# Nanobody variants against a Treponema thioredoxin-like protein

The target was a thioredoxin-like fold domain-containing protein from Treponema.

Target sequence: MLVNVLTAGDDVSEKLKTYCNSLPDVDKKVMDASSDEGKSFMGAHGVSAAPMVVVLDEDGNDLLKTTDMSELEKFFS

Starting nanobody, numbered sequentially along the chain: QLQLVESGGGLVQAGGSMRLSCAASRNVYYYDVGWHRQAPGKQRELVAKIRLGRTDYADSVKGRFTISRDNTKNTVYLQMNSLKVEDTAVYYCAAAAYNFEWSYWGQGTQVTVSS

Co-folded model of the target and the binder:
Amino acid sequence: MLVNVLTAGDDVSEKLKTYCNSLPDVDKKVMDASSDEGKSFMGAHGVSAAPMVVVLDEDGNDLLKTTDMSELEKFFS
Amino acid sequence: QLQLVESGGGLVQAGGSMRLSCAASRNVYYYDVGWHRQAPGKQRELVAKIRLGRTDYADSVKGRFTISRDNTKNTVYLQMNSLKVEDTAVYYCAAAAYNFEWSYWGQGTQVTVSS
């Protein structure tokens, strides 16, 4: 399972990044949404705006796409 | 890719005990990890599952089987006590993402309970 955080340089991005980085026993990746890597990821996963958290399975399929902290917390509980 | 490898199966007498191990190649802490079994001519059935600290069991094995994990070894265990001839099956380890779709499977290990 891989937790991807697309950041937009705002307070929401920092809250999402802080929460995801605190998660035990899961791989994390943070990407600036304006970077080439961030744009490529957004295109590949149908993400139209940042910030966004995208959780992937071991085959790269989307398990969750959200900016909602409550939804994110529920997924990891 | 996630690989699951079962071990610990074999022949055991009725009333005996056996422990199965499922070694995962990746961390599976946030996946459902389950033991399934398939007896000849029967459908595969979920026997026990674990996610985080939560466990569930099939009614046919409650009080006899215990699922547990060691996250430091990426390993899930099935302790089987008071074994019955009816527990004879191929036992499979499987993992499911959040939506309970069992997408990752081991090769299986045979458990044979003799009377």

All structures and outcomes here were predicted by computation, and none was measured.

## 1. Tyr29→Asn and Arg51→Leu

Tyr29→Asn in CDR1 with Arg51→Leu in CDR2 ranked far lower than the starting design. Tyr29 had rested against target Asp25, and Arg51 had hydrogen-bonded to the backbone of target Phe75 and Ser77, which a leucine side chain cannot do. The variant could not be placed reliably, and the two edits' effects could not be separated.

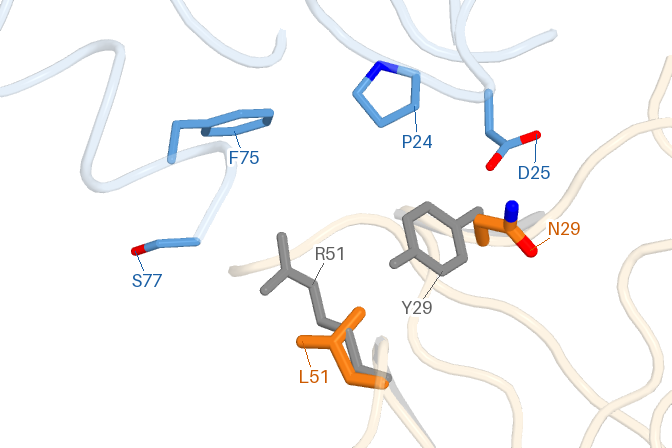
Arg51→Leu and Tyr29→Asn laid onto the earlier pose, with old side chains gray, new ones orange, and target Pro24, Asp25, Phe75 and Ser77 blue. Dashes in these pictures mark polar contacts in a single prediction; some don't hold up in repeat predictions, and the text doesn't count them.

## 2. Tyr29→Asn and Arg54→Thr

Pairing Tyr29→Asn with Arg54→Thr in CDR2 ranked lower than the start. Arg54 had hydrogen-bonded to the backbone of target Ser77, which the much shorter threonine may not reach. With an uncertain pose and Tyr29 also replaced, the cause remained open.

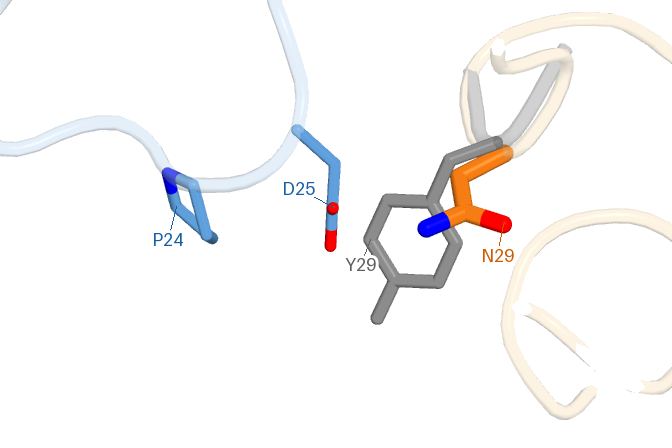
Tyr29→Asn laid onto the earlier pose, beside target Pro24 and Asp25.

## 3. Arg51→Phe

Arg51→Phe alone was expected to give a much weaker binder than the start, and no dependable pose emerged. A phenyl ring has no hydrogen-bond donor, so losing arginine's bonds to the backbone of target Phe75 and Ser77 was a plausible cause.

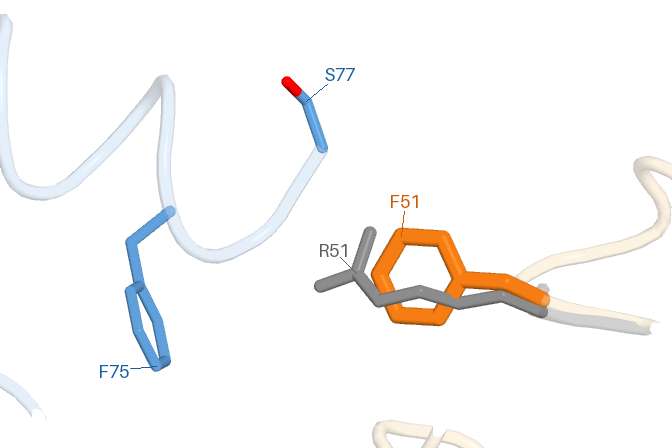
Arg51→Phe laid onto the earlier pose, beside target Phe75 and Ser77.

## 4. Tyr98→Arg

Tyr98→Arg in CDR3 ranked higher and became the best design so far. Tyrosine had lain against target Phe75, whereas arginine met target Leu63 and hydrogen-bonded to the backbone of Asp62. Binder framework residue Asn71 also gained a hydrogen bond to target Asp25. Arginine's long stem and polar tip may have suited a hydrophobic side chain next to accessible backbone.

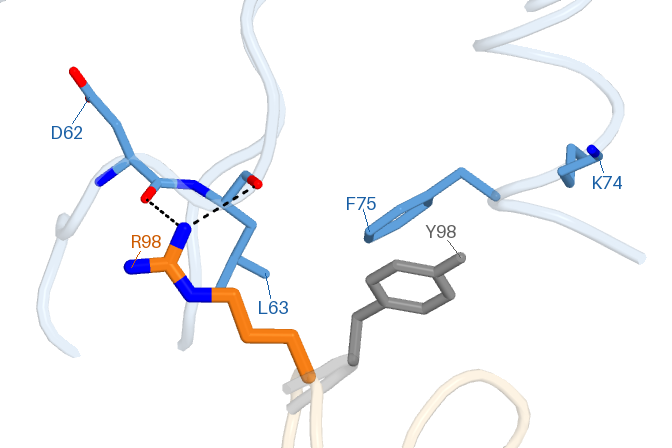
Tyr98→Arg with target Asp62, Leu63, Lys74 and Phe75.

## 5. Tyr30→Thr

With Tyr30→Thr in CDR1, the variant ranked far below the Arg98 design. Tyr30 had nestled against target Met1, Val26 and Phe76 while hydrogen-bonding to the backbone of Pro24. The new pose was unreliable, but threonine was probably too short to span this hydrophobic patch.

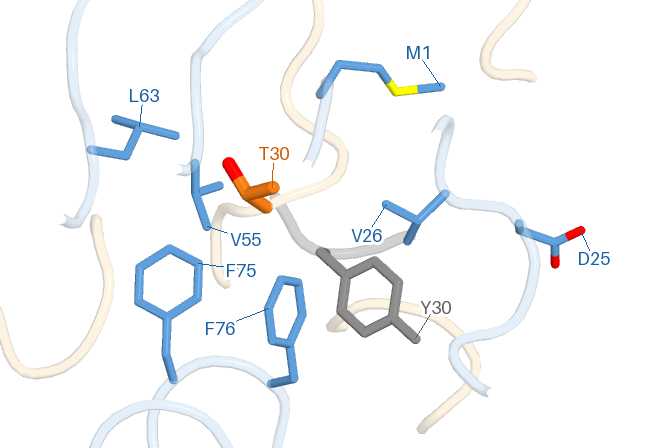
Tyr30→Thr with target residues including Met1, Val26 and Phe76.

## 6. Tyr30→Leu

Tyr30→Leu also ranked far lower, without a convincing pose. Leucine could offer target Met1, Val26 and Phe76 a nonpolar surface, but it has neither a flat ring nor a hydroxyl. Hydrophobicity alone seemed insufficient.

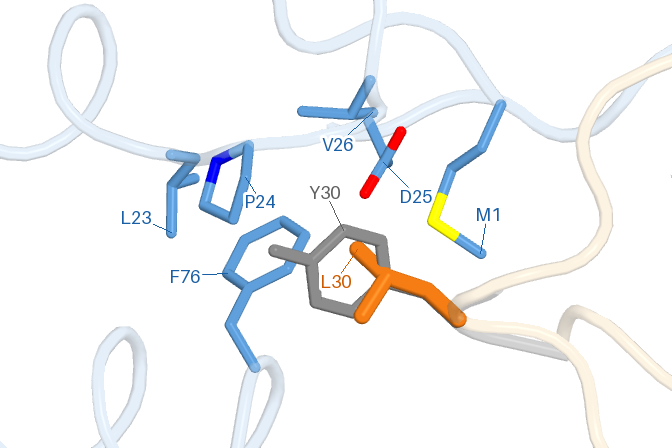
Tyr30→Leu laid onto the earlier pose, near target Met1, Pro24, Val26 and Phe76.

## 7. Arg26→Gly and Ala97→Ile

A weaker binder was expected from Arg26→Gly with Ala97→Ile. Binder position 26 only grazed target Glu58, before and after. Ile97 kept alanine's contact with target Leu63 and added Phe75, which binder Arg98 now also touched, while binder Gln1 gained a backbone hydrogen bond to target Asp59.

However, binder Leu2 parted from target Glu58, binder Asn27 stopped resting on target Asp25, and binder Tyr31 lost its bond to the Glu58 backbone. Extra bulk or a looser loop may have shifted the nanobody, trading away more than it gained.

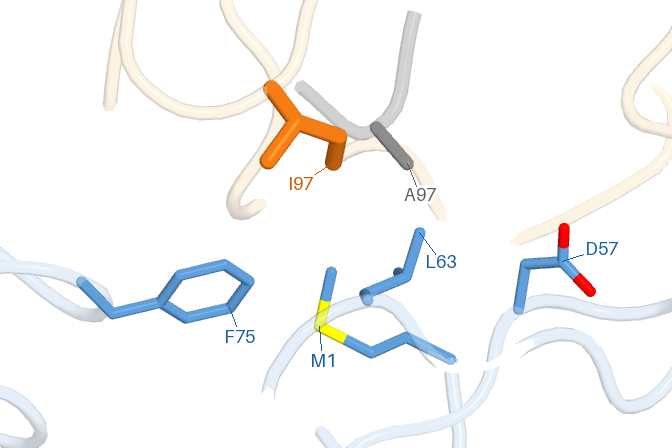
Ala97→Ile with target Met1, Asp57, Leu63 and Phe75.

## 8. Asn27→Pro and Tyr31→Arg

Together, the CDR1 edits Asn27→Pro and Tyr31→Arg ranked far lower. Asn27 had hydrogen-bonded to target Asp25. Tyr31 had leaned on target Met1 and Glu58, bonding to both the side chain and backbone of Glu58. Proline could have bent the loop and arginine removed a ring, but the uncertain model did not distinguish these explanations.

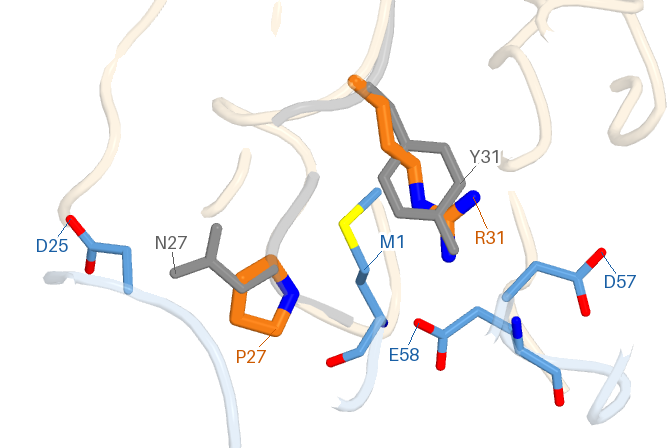
Tyr31→Arg and Asn27→Pro laid onto the earlier pose, with target Met1, Asp25, Asp57 and Glu58.

## 9. Tyr31→Asn

The Tyr31→Asn variant was expected to be a much weaker binder, and its placement was doubtful. Asparagine can form hydrogen bonds, but it probably lacked the reach and surface to cover target Met1 and Glu58 as tyrosine had.

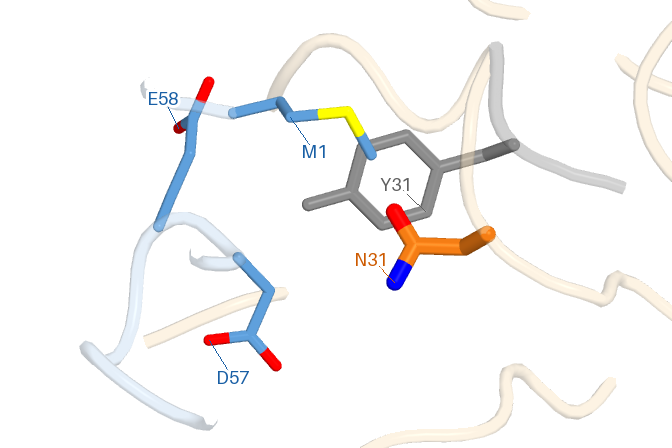
Tyr31→Asn with target Met1, Asp57 and Glu58.

## 10. Tyr29→Lys

Tyr29→Lys ranked lower than the best design so far. Tyrosine had touched target Asp25, whereas lysine found no lasting partner despite its complementary charge. Binder Leu2 and Asn27 lost their packing against target Glu58 and Asp25, respectively, and binder Tyr31 lost its bond to the Glu58 backbone. The ring may have helped seat CDR1.

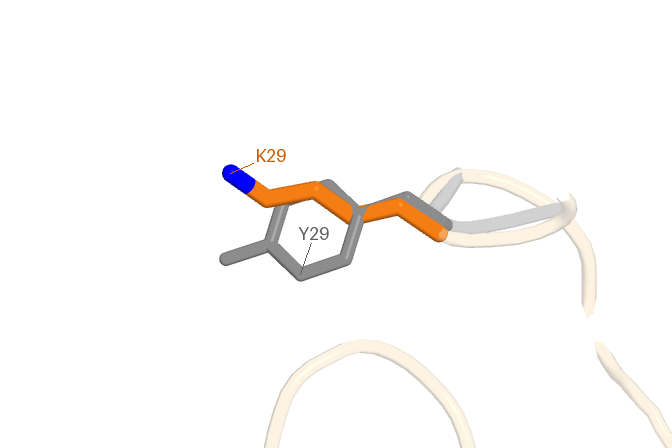
Tyr29→Lys with the old binder laid onto the new pose and no target residue close enough to draw.

## 11. Tyr31→Phe

Removing a hydroxyl through Tyr31→Phe lowered the ranking. The ring stayed against target Met1 but lost all contact with Glu58. Binder Tyr104 also lost its packing against target Glu58 and Asp59 and its bond to the Glu58 backbone. The drop was milder than with asparagine, suggesting that the ring preserved the pose while the hydroxyl secured this acidic stretch.

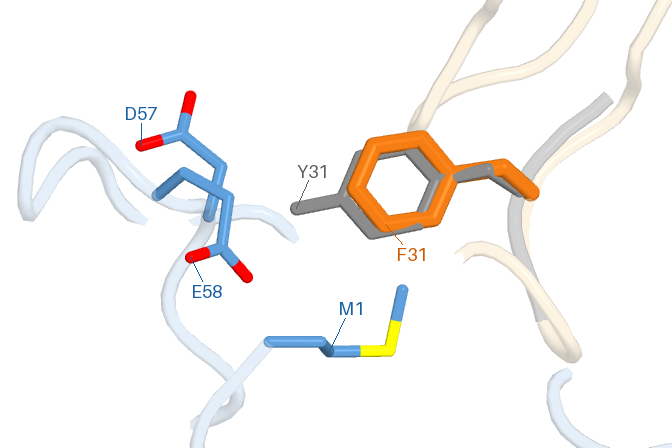
Tyr31→Phe with target Met1, Asp57 and Glu58.

## 12. Tyr30→Phe

Tyr30→Phe ranked far lower and yielded no trustworthy complex. Since only the hydroxyl was removed, the hydrogen bond to the backbone of target Pro24 was probably central to anchoring this ring.

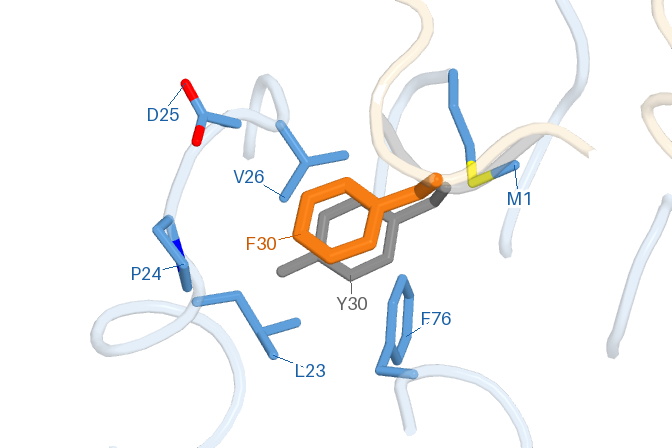
Tyr30→Phe laid onto the earlier pose, near target Met1, Pro24, Val26 and Phe76.

## 13. Tyr30→Arg

For Tyr30→Arg, the prediction was a much weaker binder with an unsettled pose. Arginine can donate hydrogen bonds, but its charged tip was likely a poor match for target Met1, Val26 and Phe76.

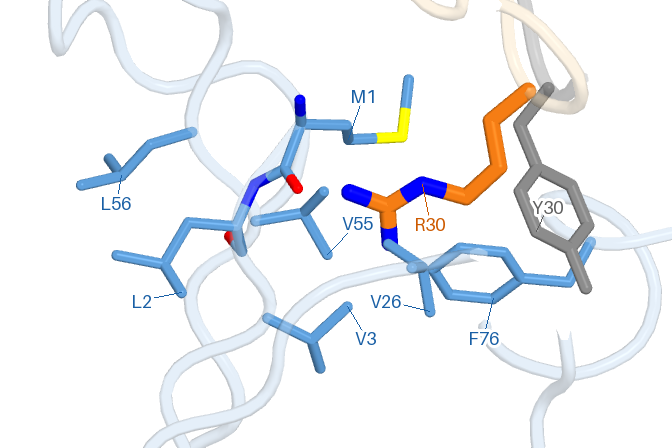
Tyr30→Arg laid onto the earlier pose, near target Met1, Val3, Val26, Val55 and Phe76.

## 14. Arg98→Pro

Arg98→Pro ranked far higher and was carried forward as the best design so far. Proline gave up arginine's contacts with target Asp62 and Leu63 and settled against Phe75, on a target helix. Binder Phe100 took over at Leu63, and binder Tyr30 added packing against target Pro24. Proline's compact ring and restricted backbone may have shaped CDR3 to cover both hydrophobic residues, outweighing the lost hydrogen bond.

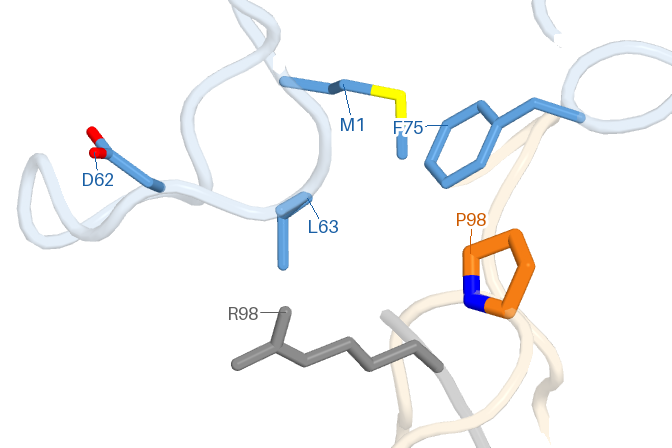
Arg98→Pro with target Met1, Asp62, Leu63 and Phe75.

## 15. Arg54→Tyr

Arg54→Tyr ranked below the Pro98 design. The hydrogen bond to the backbone of target Ser77 disappeared, and tyrosine made no persistent contact in its place. Flexible arginine may have reached the end of the target chain more easily.

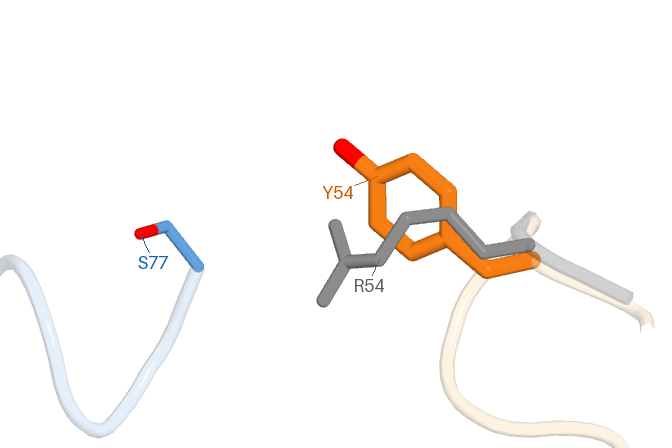
Arg54→Tyr with target Ser77.

## 16. Tyr30→Met and Arg54→Leu

Combining Tyr30→Met with Arg54→Leu was expected to weaken binding greatly, and left the pose unresolved. Neither new side chain could replace the hydrogen bonds to the target backbone at Pro24 and Ser77. The earlier single edits suggested position 30 as the larger cost, though this variant did not isolate it.

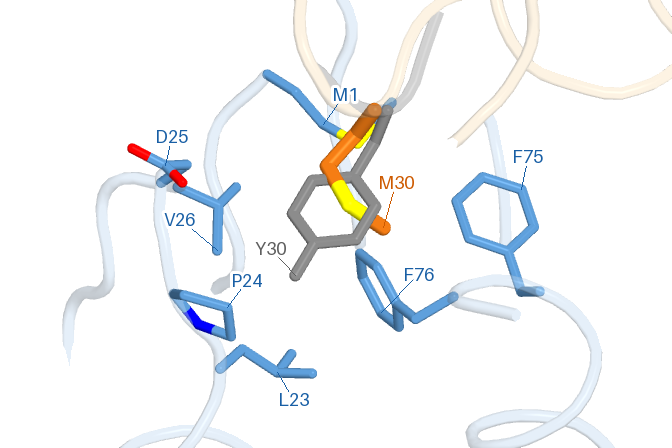
Tyr30→Met laid onto the earlier pose, near target Met1, Pro24, Val26 and Phe76.

## 17. Glu101→Pro and Trp102→Pro

The CDR3 pair Glu101→Pro and Trp102→Pro ranked higher, and both edits joined Pro98 in the best design so far. Neither position consistently touched the target before or after, and binder Tyr31 lost its bond to the backbone of target Glu58, so contacts did not explain the gain. A stiffer loop or less negative charge near an acidic surface might have helped.

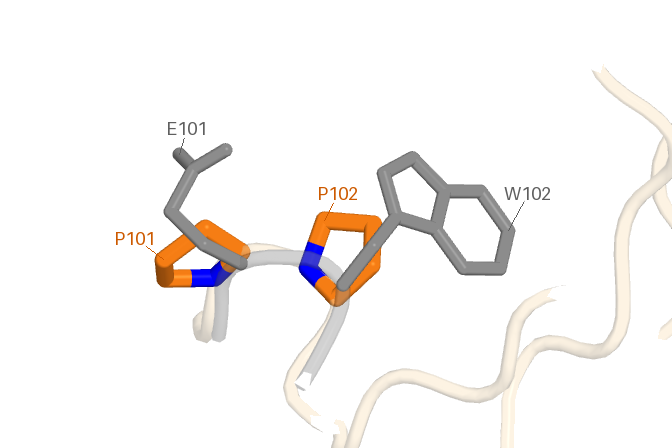
Glu101→Pro and Trp102→Pro, with no target residue close enough to draw.

## 18. Tyr31→Val

Tyr31→Val ranked far below that design and could not be positioned with confidence. Tyr31 had still touched target Met1 and Glu58 and hydrogen-bonded to the Glu58 side chain. Short, nonpolar valine presumably could not fill either role.

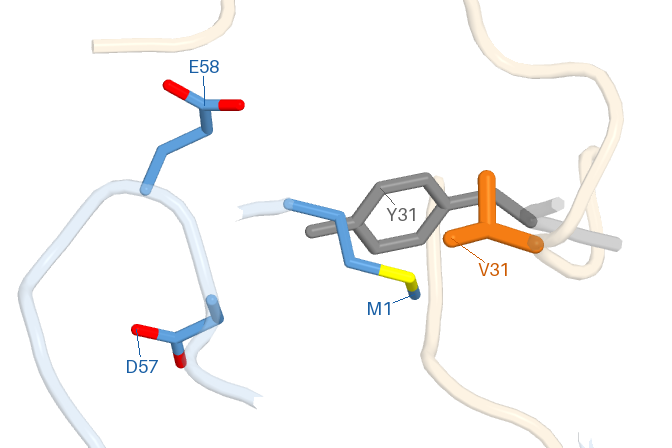
Tyr31→Val with target Met1, Asp57 and Glu58.

## 19. Asn27→Tyr and Arg51→Lys

Asn27→Tyr with Arg51→Lys was expected to make a much weaker binder. Tyr27 extended asparagine's contact with target Asp25 to Val26 and Asp27, and Lys51 kept the bonds to the backbone of target Phe75 and Ser77. Binder Asn71 lost its hydrogen bond to Asp25. These changes hardly explained so large a drop, and neither edit could be singled out.

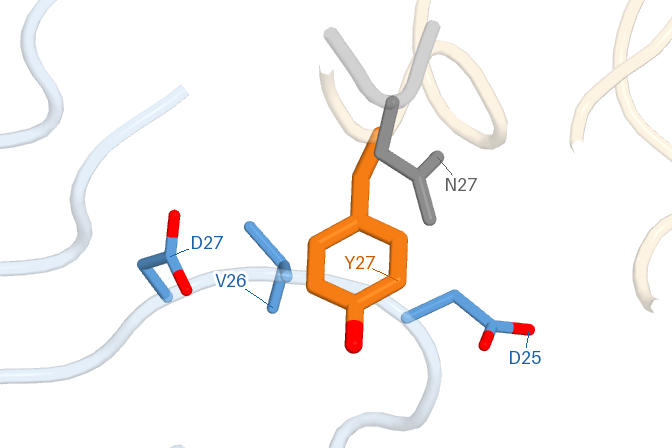
Asn27→Tyr with target Asp25, Val26 and Asp27.

## The best design and what the target favors

Variant 17 was the best overall, differing from the start by Tyr98→Pro, Glu101→Pro and Trp102→Pro. It ranked far higher than the start, and its interface was predicted with confidence.

Final sequence: QLQLVESGGGLVQAGGSMRLSCAASRNVYYYDVGWHRQAPGKQRELVAKIRLGRTDYADSVKGRFTISRDNTKNTVYLQMNSLKVEDTAVYYCAAAAPNFPPSYWGQGTQVTVSS

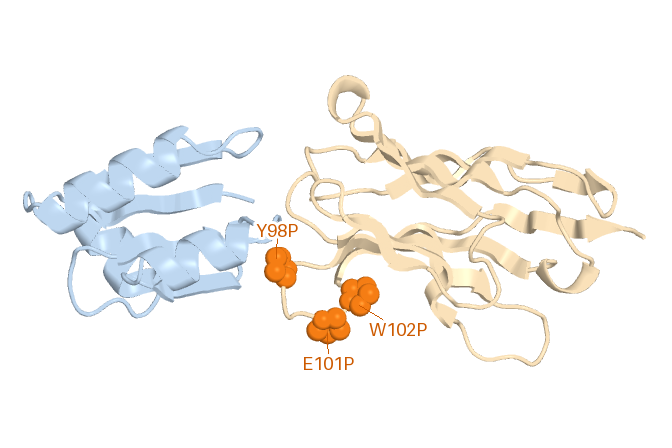
The final complex, with the target pale blue, the binder pale orange and side chains that differ from the start as orange spheres.

The predictions favored tyrosines at binder positions 30 and 31, each combining a ring with a hydrogen bond. Tyr30 covered target Met1, Pro24, Val26 and Phe76 and tolerated none of the replacements tried. Tyr31 bridged target Met1 and Glu58, with binder Tyr104 alongside at Glu58 and Asp59. Near target Asp25, binder Tyr29 did better than lysine.

In CDR2, the predictions favored a long hydrogen-bond donor, Arg51, for the backbone of target Phe75 and Ser77. Arginine also beat tyrosine at position 54, although it was not among the final contacts. In CDR3, they favored compact Pro98 against target Phe75, in a loop that set Ala97 and Phe100 against target Leu63 and carried the Pro101–Pro102 pair.

The edits to avoid, by these predictions, were those that stripped a ring or hydroxyl from Tyr30 or Tyr31, or replaced the CDR2 arginines with aromatic side chains. Neither adding positive charge near the target's acidic residues nor making new contacts with a bulkier side chain was enough to ensure a higher rank.